Replacements in a minibinder against a Halomonas DUF192 protein

The target is a DUF192 domain-containing protein from Halomonas, possibly a single domain of it: MGYKSGKIYNLNSNEVLFSQSVCPEGFLARLRGLQWRAELNEDQAWWFRSCNSVHTFGMKFSLDVIHLSDNGMIIKIDEHIKKRRISFSSKGSTVVEIKAGLAASKGLKCGIFLGWSNA

The starting design is a 73-residue minibinder: RGAQPPLPMKIKGDRVYVAYAYPKDDGKIAFVVAEANMDGEVLESKEVAIAENDEDIEEALRRLKEAFERFVQ

Modelled complex:
Amino acid sequence: MGYKSGKIYNLNSNEVLFSQSVCPEGFLARLRGLQWRAELNEDQAWWFRSCNSVHTFGMKFSLDVIHLSDNGMIIKIDEHIKKRRISFSSKGSTVVEIKAGLAASKGLKCGIFLGWSNA
Amino acid sequence: RGAQPPLPMKIKGDRVYVAYAYPKDDGKIAFVVAEANMDGEVLESKEVAIAENDEDIEEALRRLKEAFERFVQ
């Protein structure tokens, strides 16, 4: 099962935002990553490449969903996304999933650039 | 280029149509088409295929893509 470990940065400030992040590779890893095994903590995020929509069916706890453009700019944030919903962005290229509330507490908003660095 | 292609999504008028998959509690993988409003609230969904194991996934994806095209019409 293909997962890469890494860190997610705020590229505007060089701050490491999520130091224990995973990037699933391949269809099965991406599919199973959408059905997370445990609640994310404050240092964890999922980074989904080539993704412009996610769903919350079978979700056990709330998430913040961040949509990034091709160059890593935040273009949409769905905070505290409810169950049985679709979070999407037609222009999105990457989805970042984090514990609900962390987008606000870390000051993340549209126009900020995020980057991924392998562990 | 380490990622798989995304499953279909199309915006048509004030509706969003998506295809997606999720593992069920019994370990099978459900393949679903759904219609949502622009706020992401699902208005209608239809399970269109089930993969019982990893070997069934290609066929389930084929069924999903065909069903999505009909669903969006």

The site centers on target H55, F57, I86 and F88, which are covered mainly by the binder's first two strands and a loop running through M38 to V42. Binder helix 1 reaches a helical patch around target F27 and R32. Nothing was tested in the laboratory: all structures and effects on binding come from a model. Each mutant is compared with the template, the best design up to that point.

(1) V16T leaves predicted affinity about the same. On strand 2, valine packs against target F88, whereas the similarly sized but more polar threonine only grazes the ring, and the pose shifts. The template is retained.

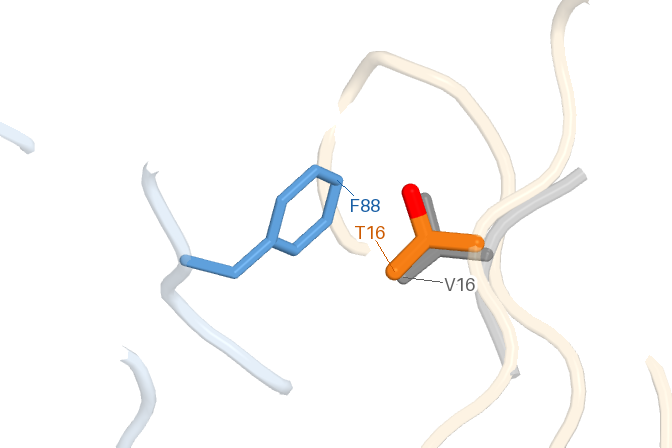
V16T beside target F88, with the old side chain in gray, the new one in orange and target residues in blue. Only one of the repeated predictions is pictured each time, with dashes for its possible hydrogen bonds; some don't hold up in repeat predictions, and the text doesn't count them.

(2) V16I+L61I is not expected to alter affinity appreciably. I16 still rests on target F88, and I61, in helix 1, on target F27, so both aromatic rings keep aliphatic partners. The pose shifts and binder D25 gains a salt bridge to target K60, but the template stays.

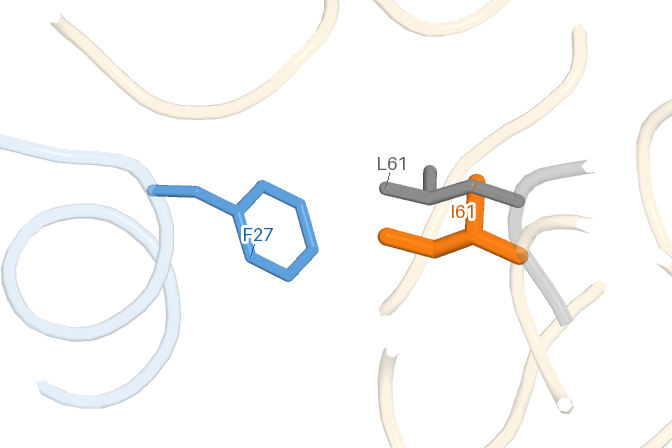
L61I next to target F27.

(3) R1M+P6V is predicted to boost binding. R1 has no stable contact, while the flexible, nonpolar M1 lies against target L34, Q35 and F61. P6 skims target S50, and V6 has no steady partner. In the shifted pose, the G2 backbone hydrogen-bonds to target E97, and A3 packs and pairs backbones with target H55. Anchoring of the N-terminal loop probably explains the gain, though neither replacement is tested alone. This mutant becomes the template.

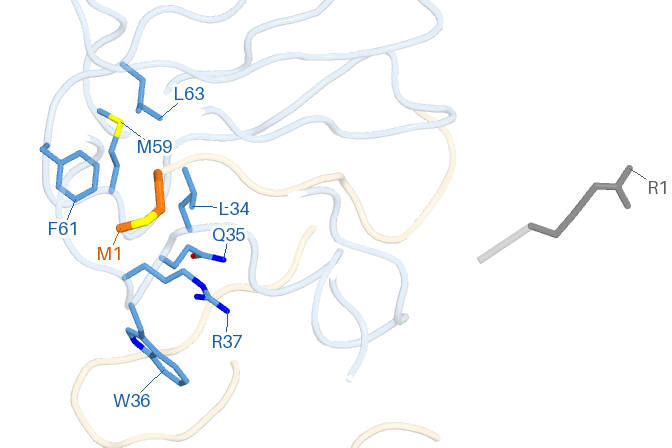
R1M with target L34, Q35, W36, R37, M59, F61 and L63, the old binder laid onto the new pose.

(4) For Y20W+A21N, predicted affinity is lower. In the template's strand 2, Y20 packs on target H55 and F57, while A21 touches target L31 and makes a backbone hydrogen bond to target H55. The mutant cannot be placed reliably, so its contacts are unknown. Larger side chains may crowd this central stretch, but either replacement could be responsible. Both are discarded.

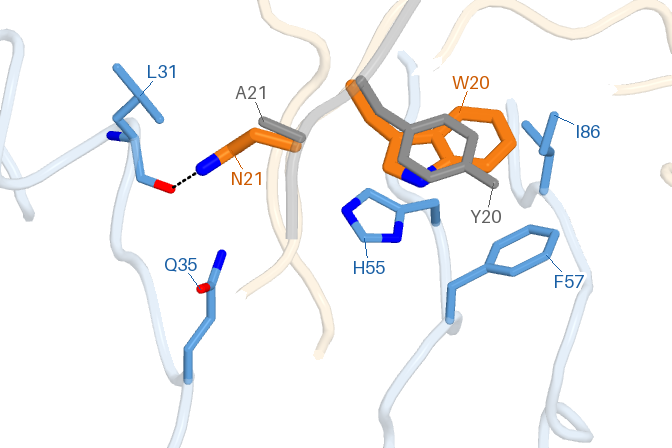
Y20W+A21N with target L31, Q35, H55, F57 and I86.

(5) S45D is expected to enhance affinity. The strand 4 serine hardly reaches target R84, whereas aspartate forms a salt bridge with it. The binder's D39 backbone also gains a hydrogen bond to target R85. Charge complementarity with this basic loop is the likely cause, and D45 joins the template.

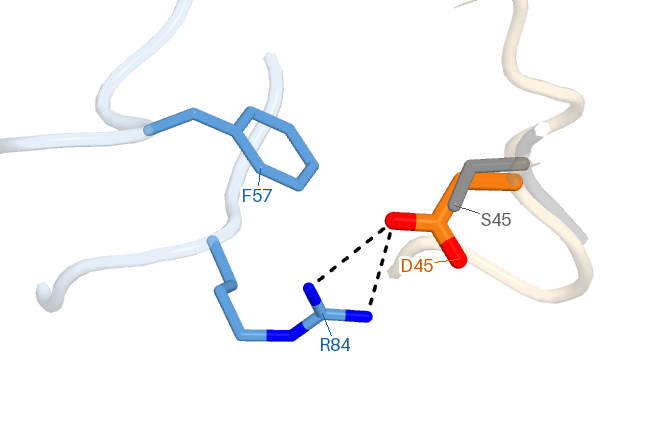
S45D near target F57 and R84.

(6) D39W+I57W is predicted to diminish binding. Loop residue 39 loses its backbone hydrogen bond to target R85, and the tryptophan finds no lasting partner. In helix 1, I57 only brushes target L28, while W57 packs on target F27 and L28, and binder D54 also settles on L28. However, binder A21 leaves target L31, and the salt bridge from binder D25 to target K60 breaks. The added packing apparently fails to offset these losses, and the mutant is dropped.

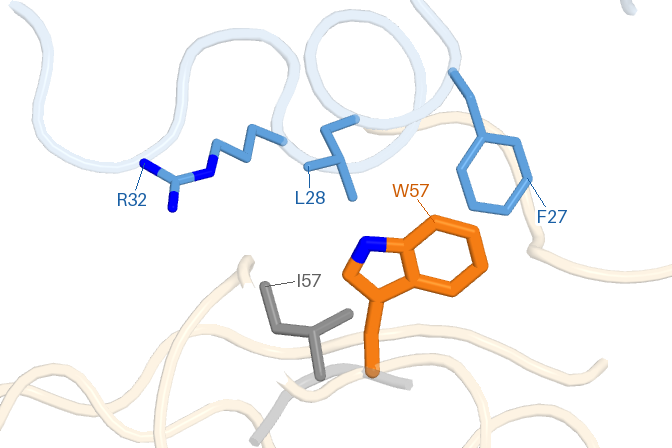
I57W with target F27, L28 and R32.

(7) M9E+V16F is expected to reduce affinity. Strand 1 trades methionine's packing on target F88 for a glutamate hydrogen bond to target N52. F16 spans target I86 and F88, and binder I57 gains contact with target L31. A charge beside this hydrophobic patch, excess bulk at position 16, or both may be costly. Neither replacement is kept.

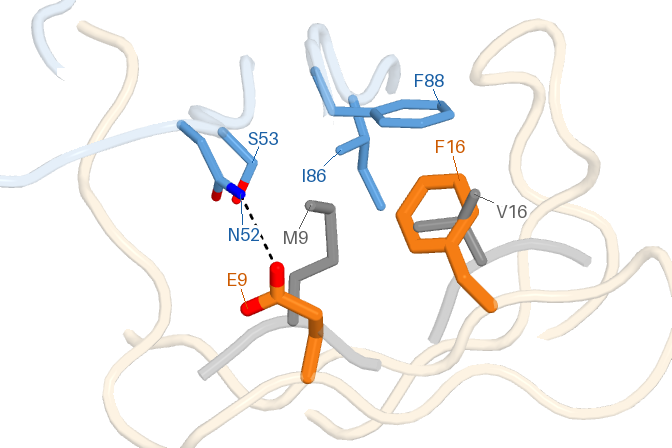
M9E+V16F with target N52, S53, I86 and F88.

(8) With P5Q+V6T, predicted affinity falls. P5 packs on target S53, whereas Q5 hydrogen-bonds to target R30 and touches target C51. V6 rests on target L31, whereas T6 hydrogen-bonds and pairs backbones with target S53 and packs along target S53 to H55. The loop rearranges: Q4 replaces A3 as backbone partner of target H55 and loses its bond to target R30, A3 moves to target V54, and M1 pairs with target K60. These contacts do not explain the decline, though losing proline's rigidity may contribute. The template stands.

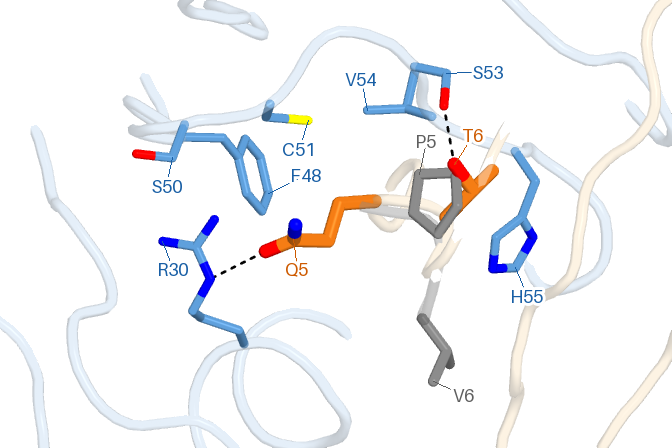
P5Q+V6T with target R30, F48, S50, C51, S53, V54 and H55, the old binder laid onto the new pose.

(9) V42Y is predicted to diminish binding sharply. The loop valine packs on target F57, while tyrosine lies against target R84, R85 and I86 instead, and binder E41 gains packing on R85. The ring is probably too large for the space beside F57, and its new contacts are a poor substitute. V42 is retained.

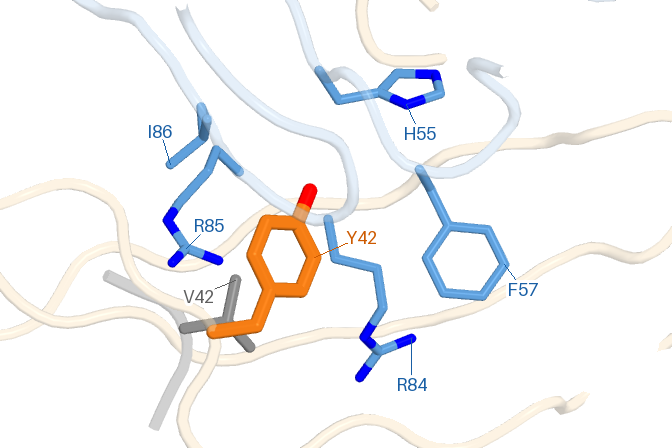
V42Y among target H55, F57, R84, R85 and I86.

(10) P8E gives higher predicted affinity. Neither residue at this strand 1 position touches the target consistently, so the effect appears indirect. Binder M1 leaves target L34 and pairs backbones with target K60, while A3 gives up target H55 to pack on target V54 and hydrogen-bond to target E97. Removing proline may let the chain settle differently, but mutant 8 shows some of the same changes, so contacts alone do not account for the gain. E8 is carried forward.

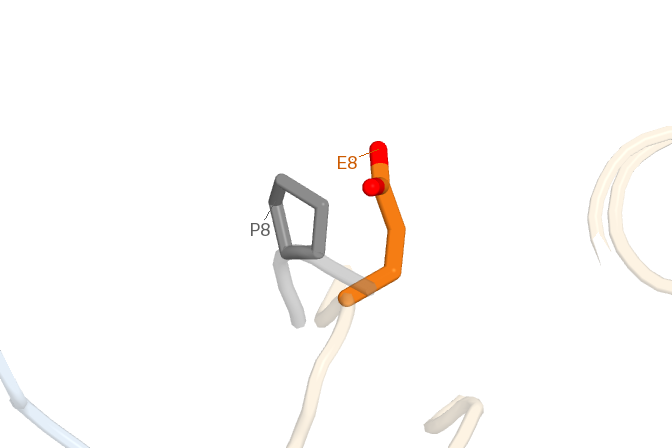
P8E, with no target residue close enough to be drawn.

(11) Y20L+R63K is expected to enhance affinity. Leucine keeps tyrosine's packing on target H55 and F57, and helix position 63 remains without a steady contact. Binder Y22 now packs on target G58, and binder D45 on target F57. A smaller side chain at position 20 may let the sheet sit closer, consistent with mutant 4, although a contribution from K63 cannot be excluded. The pair enters the template.

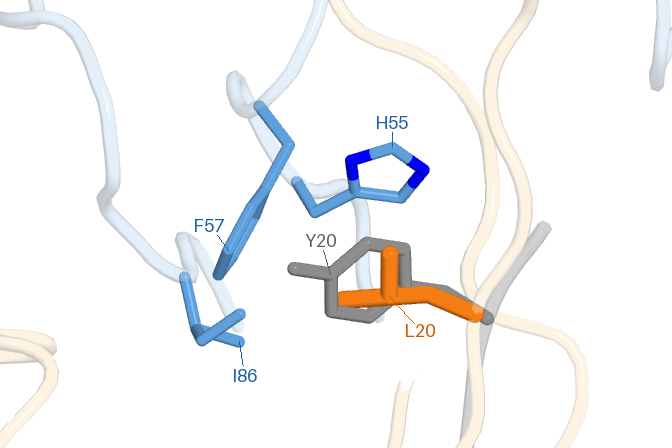
Y20L against target H55, F57 and I86.

(12) L7Y has little effect on predicted affinity. On strand 1, tyrosine packs on target F27, which leucine scarcely touches, but binder I57 loses its contact with that ring. One partner seems simply to replace another, and L7 stays.

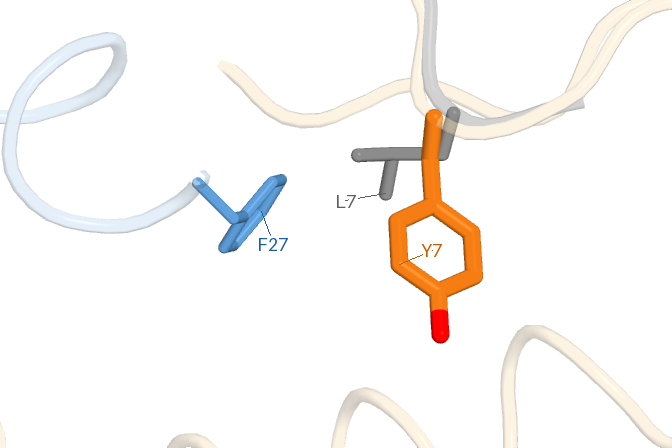
L7Y beside target F27.

(13) Predicted affinity holds steady with Y22D+L61E. The short aspartate only skims target H55, F57 and G58, giving up tyrosine's packing on the last two. E61 still packs on target F27, presumably through its methylenes. Binder L7 and I57 gain target L31, and the G27 backbone bonds to target R32, while P5 leaves target R30. These changes may cancel, and the template is unchanged.

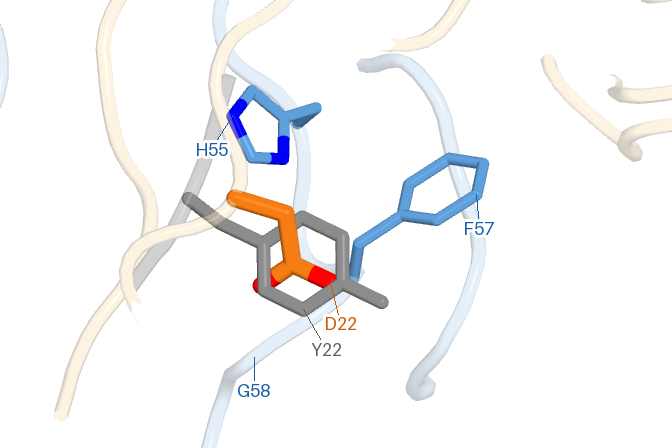
Y22D with target H55, F57 and G58.

(14) M9L+P23Q is predicted to be roughly neutral for binding. Leucine keeps methionine's contact with target F88 but not with target S53, and binder I11 loses F88. In strand 2, proline's packing on target R32 gives way to glutamine hydrogen bonds with target R32 and Q35, plus packing on Q35. Polar gains may balance lost packing. Neither replacement is adopted.

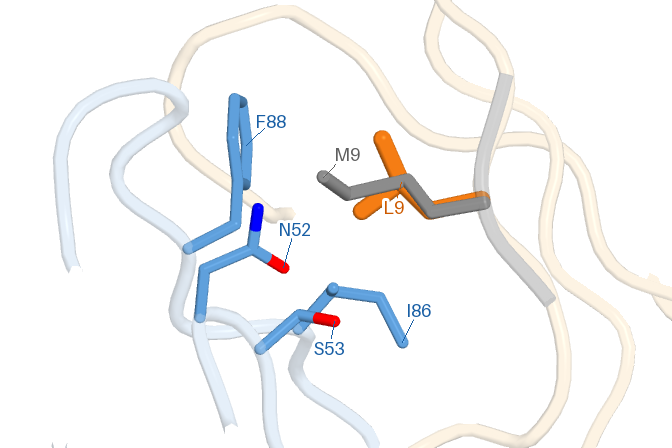
M9L with target N52, S53, I86 and F88.

(15) V32L+E41A is expected to leave affinity much as it is. The longer leucine on strand 3 packs on target F57, which valine only grazes. In the loop, alanine forfeits glutamate's salt bridge and most of its packing with target R85. Binder P5 and I57 also lose target R30 and F27, respectively. The template is kept.

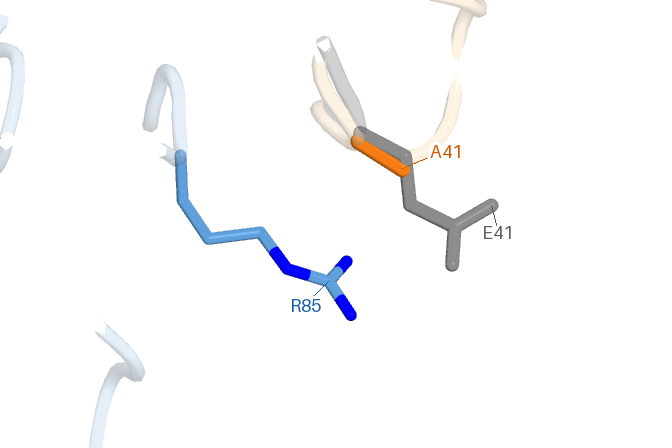
E41A next to target R85.

(16) For D54E, predicted affinity is essentially unchanged. The helix 1 aspartate packs on target L28 and forms a salt bridge with target R32, whereas glutamate makes only glancing contact with R32. These interactions seem to contribute little, and D54 remains.

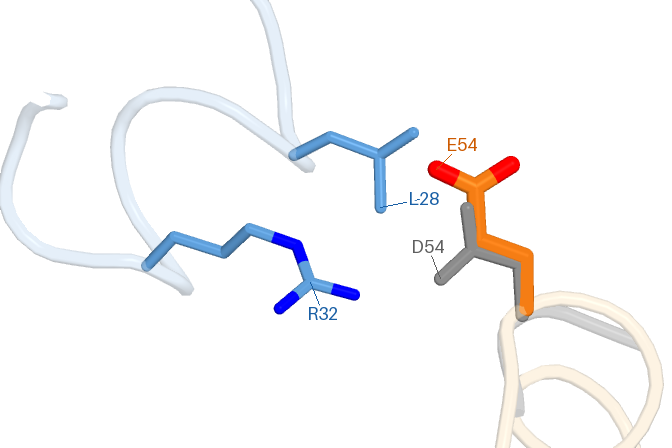
D54E with target L28 and R32.

(17) E41Y neither raises nor lowers predicted affinity appreciably. Tyrosine preserves packing on target R85 but not the salt bridge. Binder L7 takes over target F27 from I57, and V42 loses target I86. Together with mutant 15, this suggests that the bridge is dispensable. The template is not replaced.

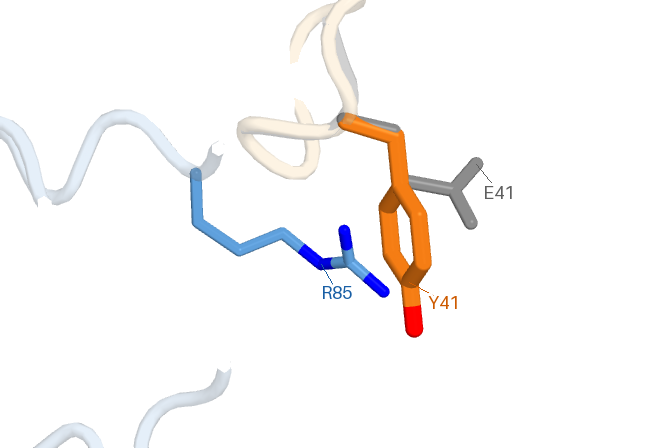
E41Y beside target R85.

The best design is mutant 11, which carries R1M+P6V+P8E+Y20L+S45D+R63K. Its interface is modelled with confidence, and its predicted affinity is far higher than that of the starting design: MGAQPVLEMKIKGDRVYVALAYPKDDGKIAFVVAEANMDGEVLEDKEVAIAENDEDIEEALRKLKEAFERFVQ

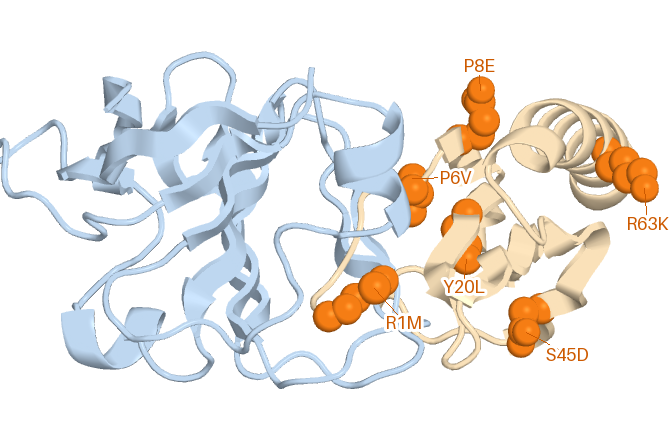
The final complex, with the target in pale blue, the binder in pale orange and side chains that differ from the start as orange spheres.

The predictions favor compact nonpolar side chains around target H55, F57 and I86, supplied by binder V18, L20 and V42, and aliphatic cover for target F88 from M9, I11, V16 and M38. Backbone hydrogen bonds secure this core, from binder Q4 and A21 to target H55, from V6 to target S53 and from G40 to target I86. The model also prefers an anchored N-terminal loop with M1, P5 and V6, glutamate over proline at position 8, and an acid at position 45 facing target R84. The salt bridges from binder positions 41 and 54 appear optional, and extra packing on target F27 brings no predicted benefit. The clearest thing to avoid is a large aromatic residue at binder position 42. Added bulk at positions 16, 20, 21, 39 and 57, a charge at 9, and polar residues at 5 and 6 also warrant caution, although each lowers predicted affinity only as part of a pair.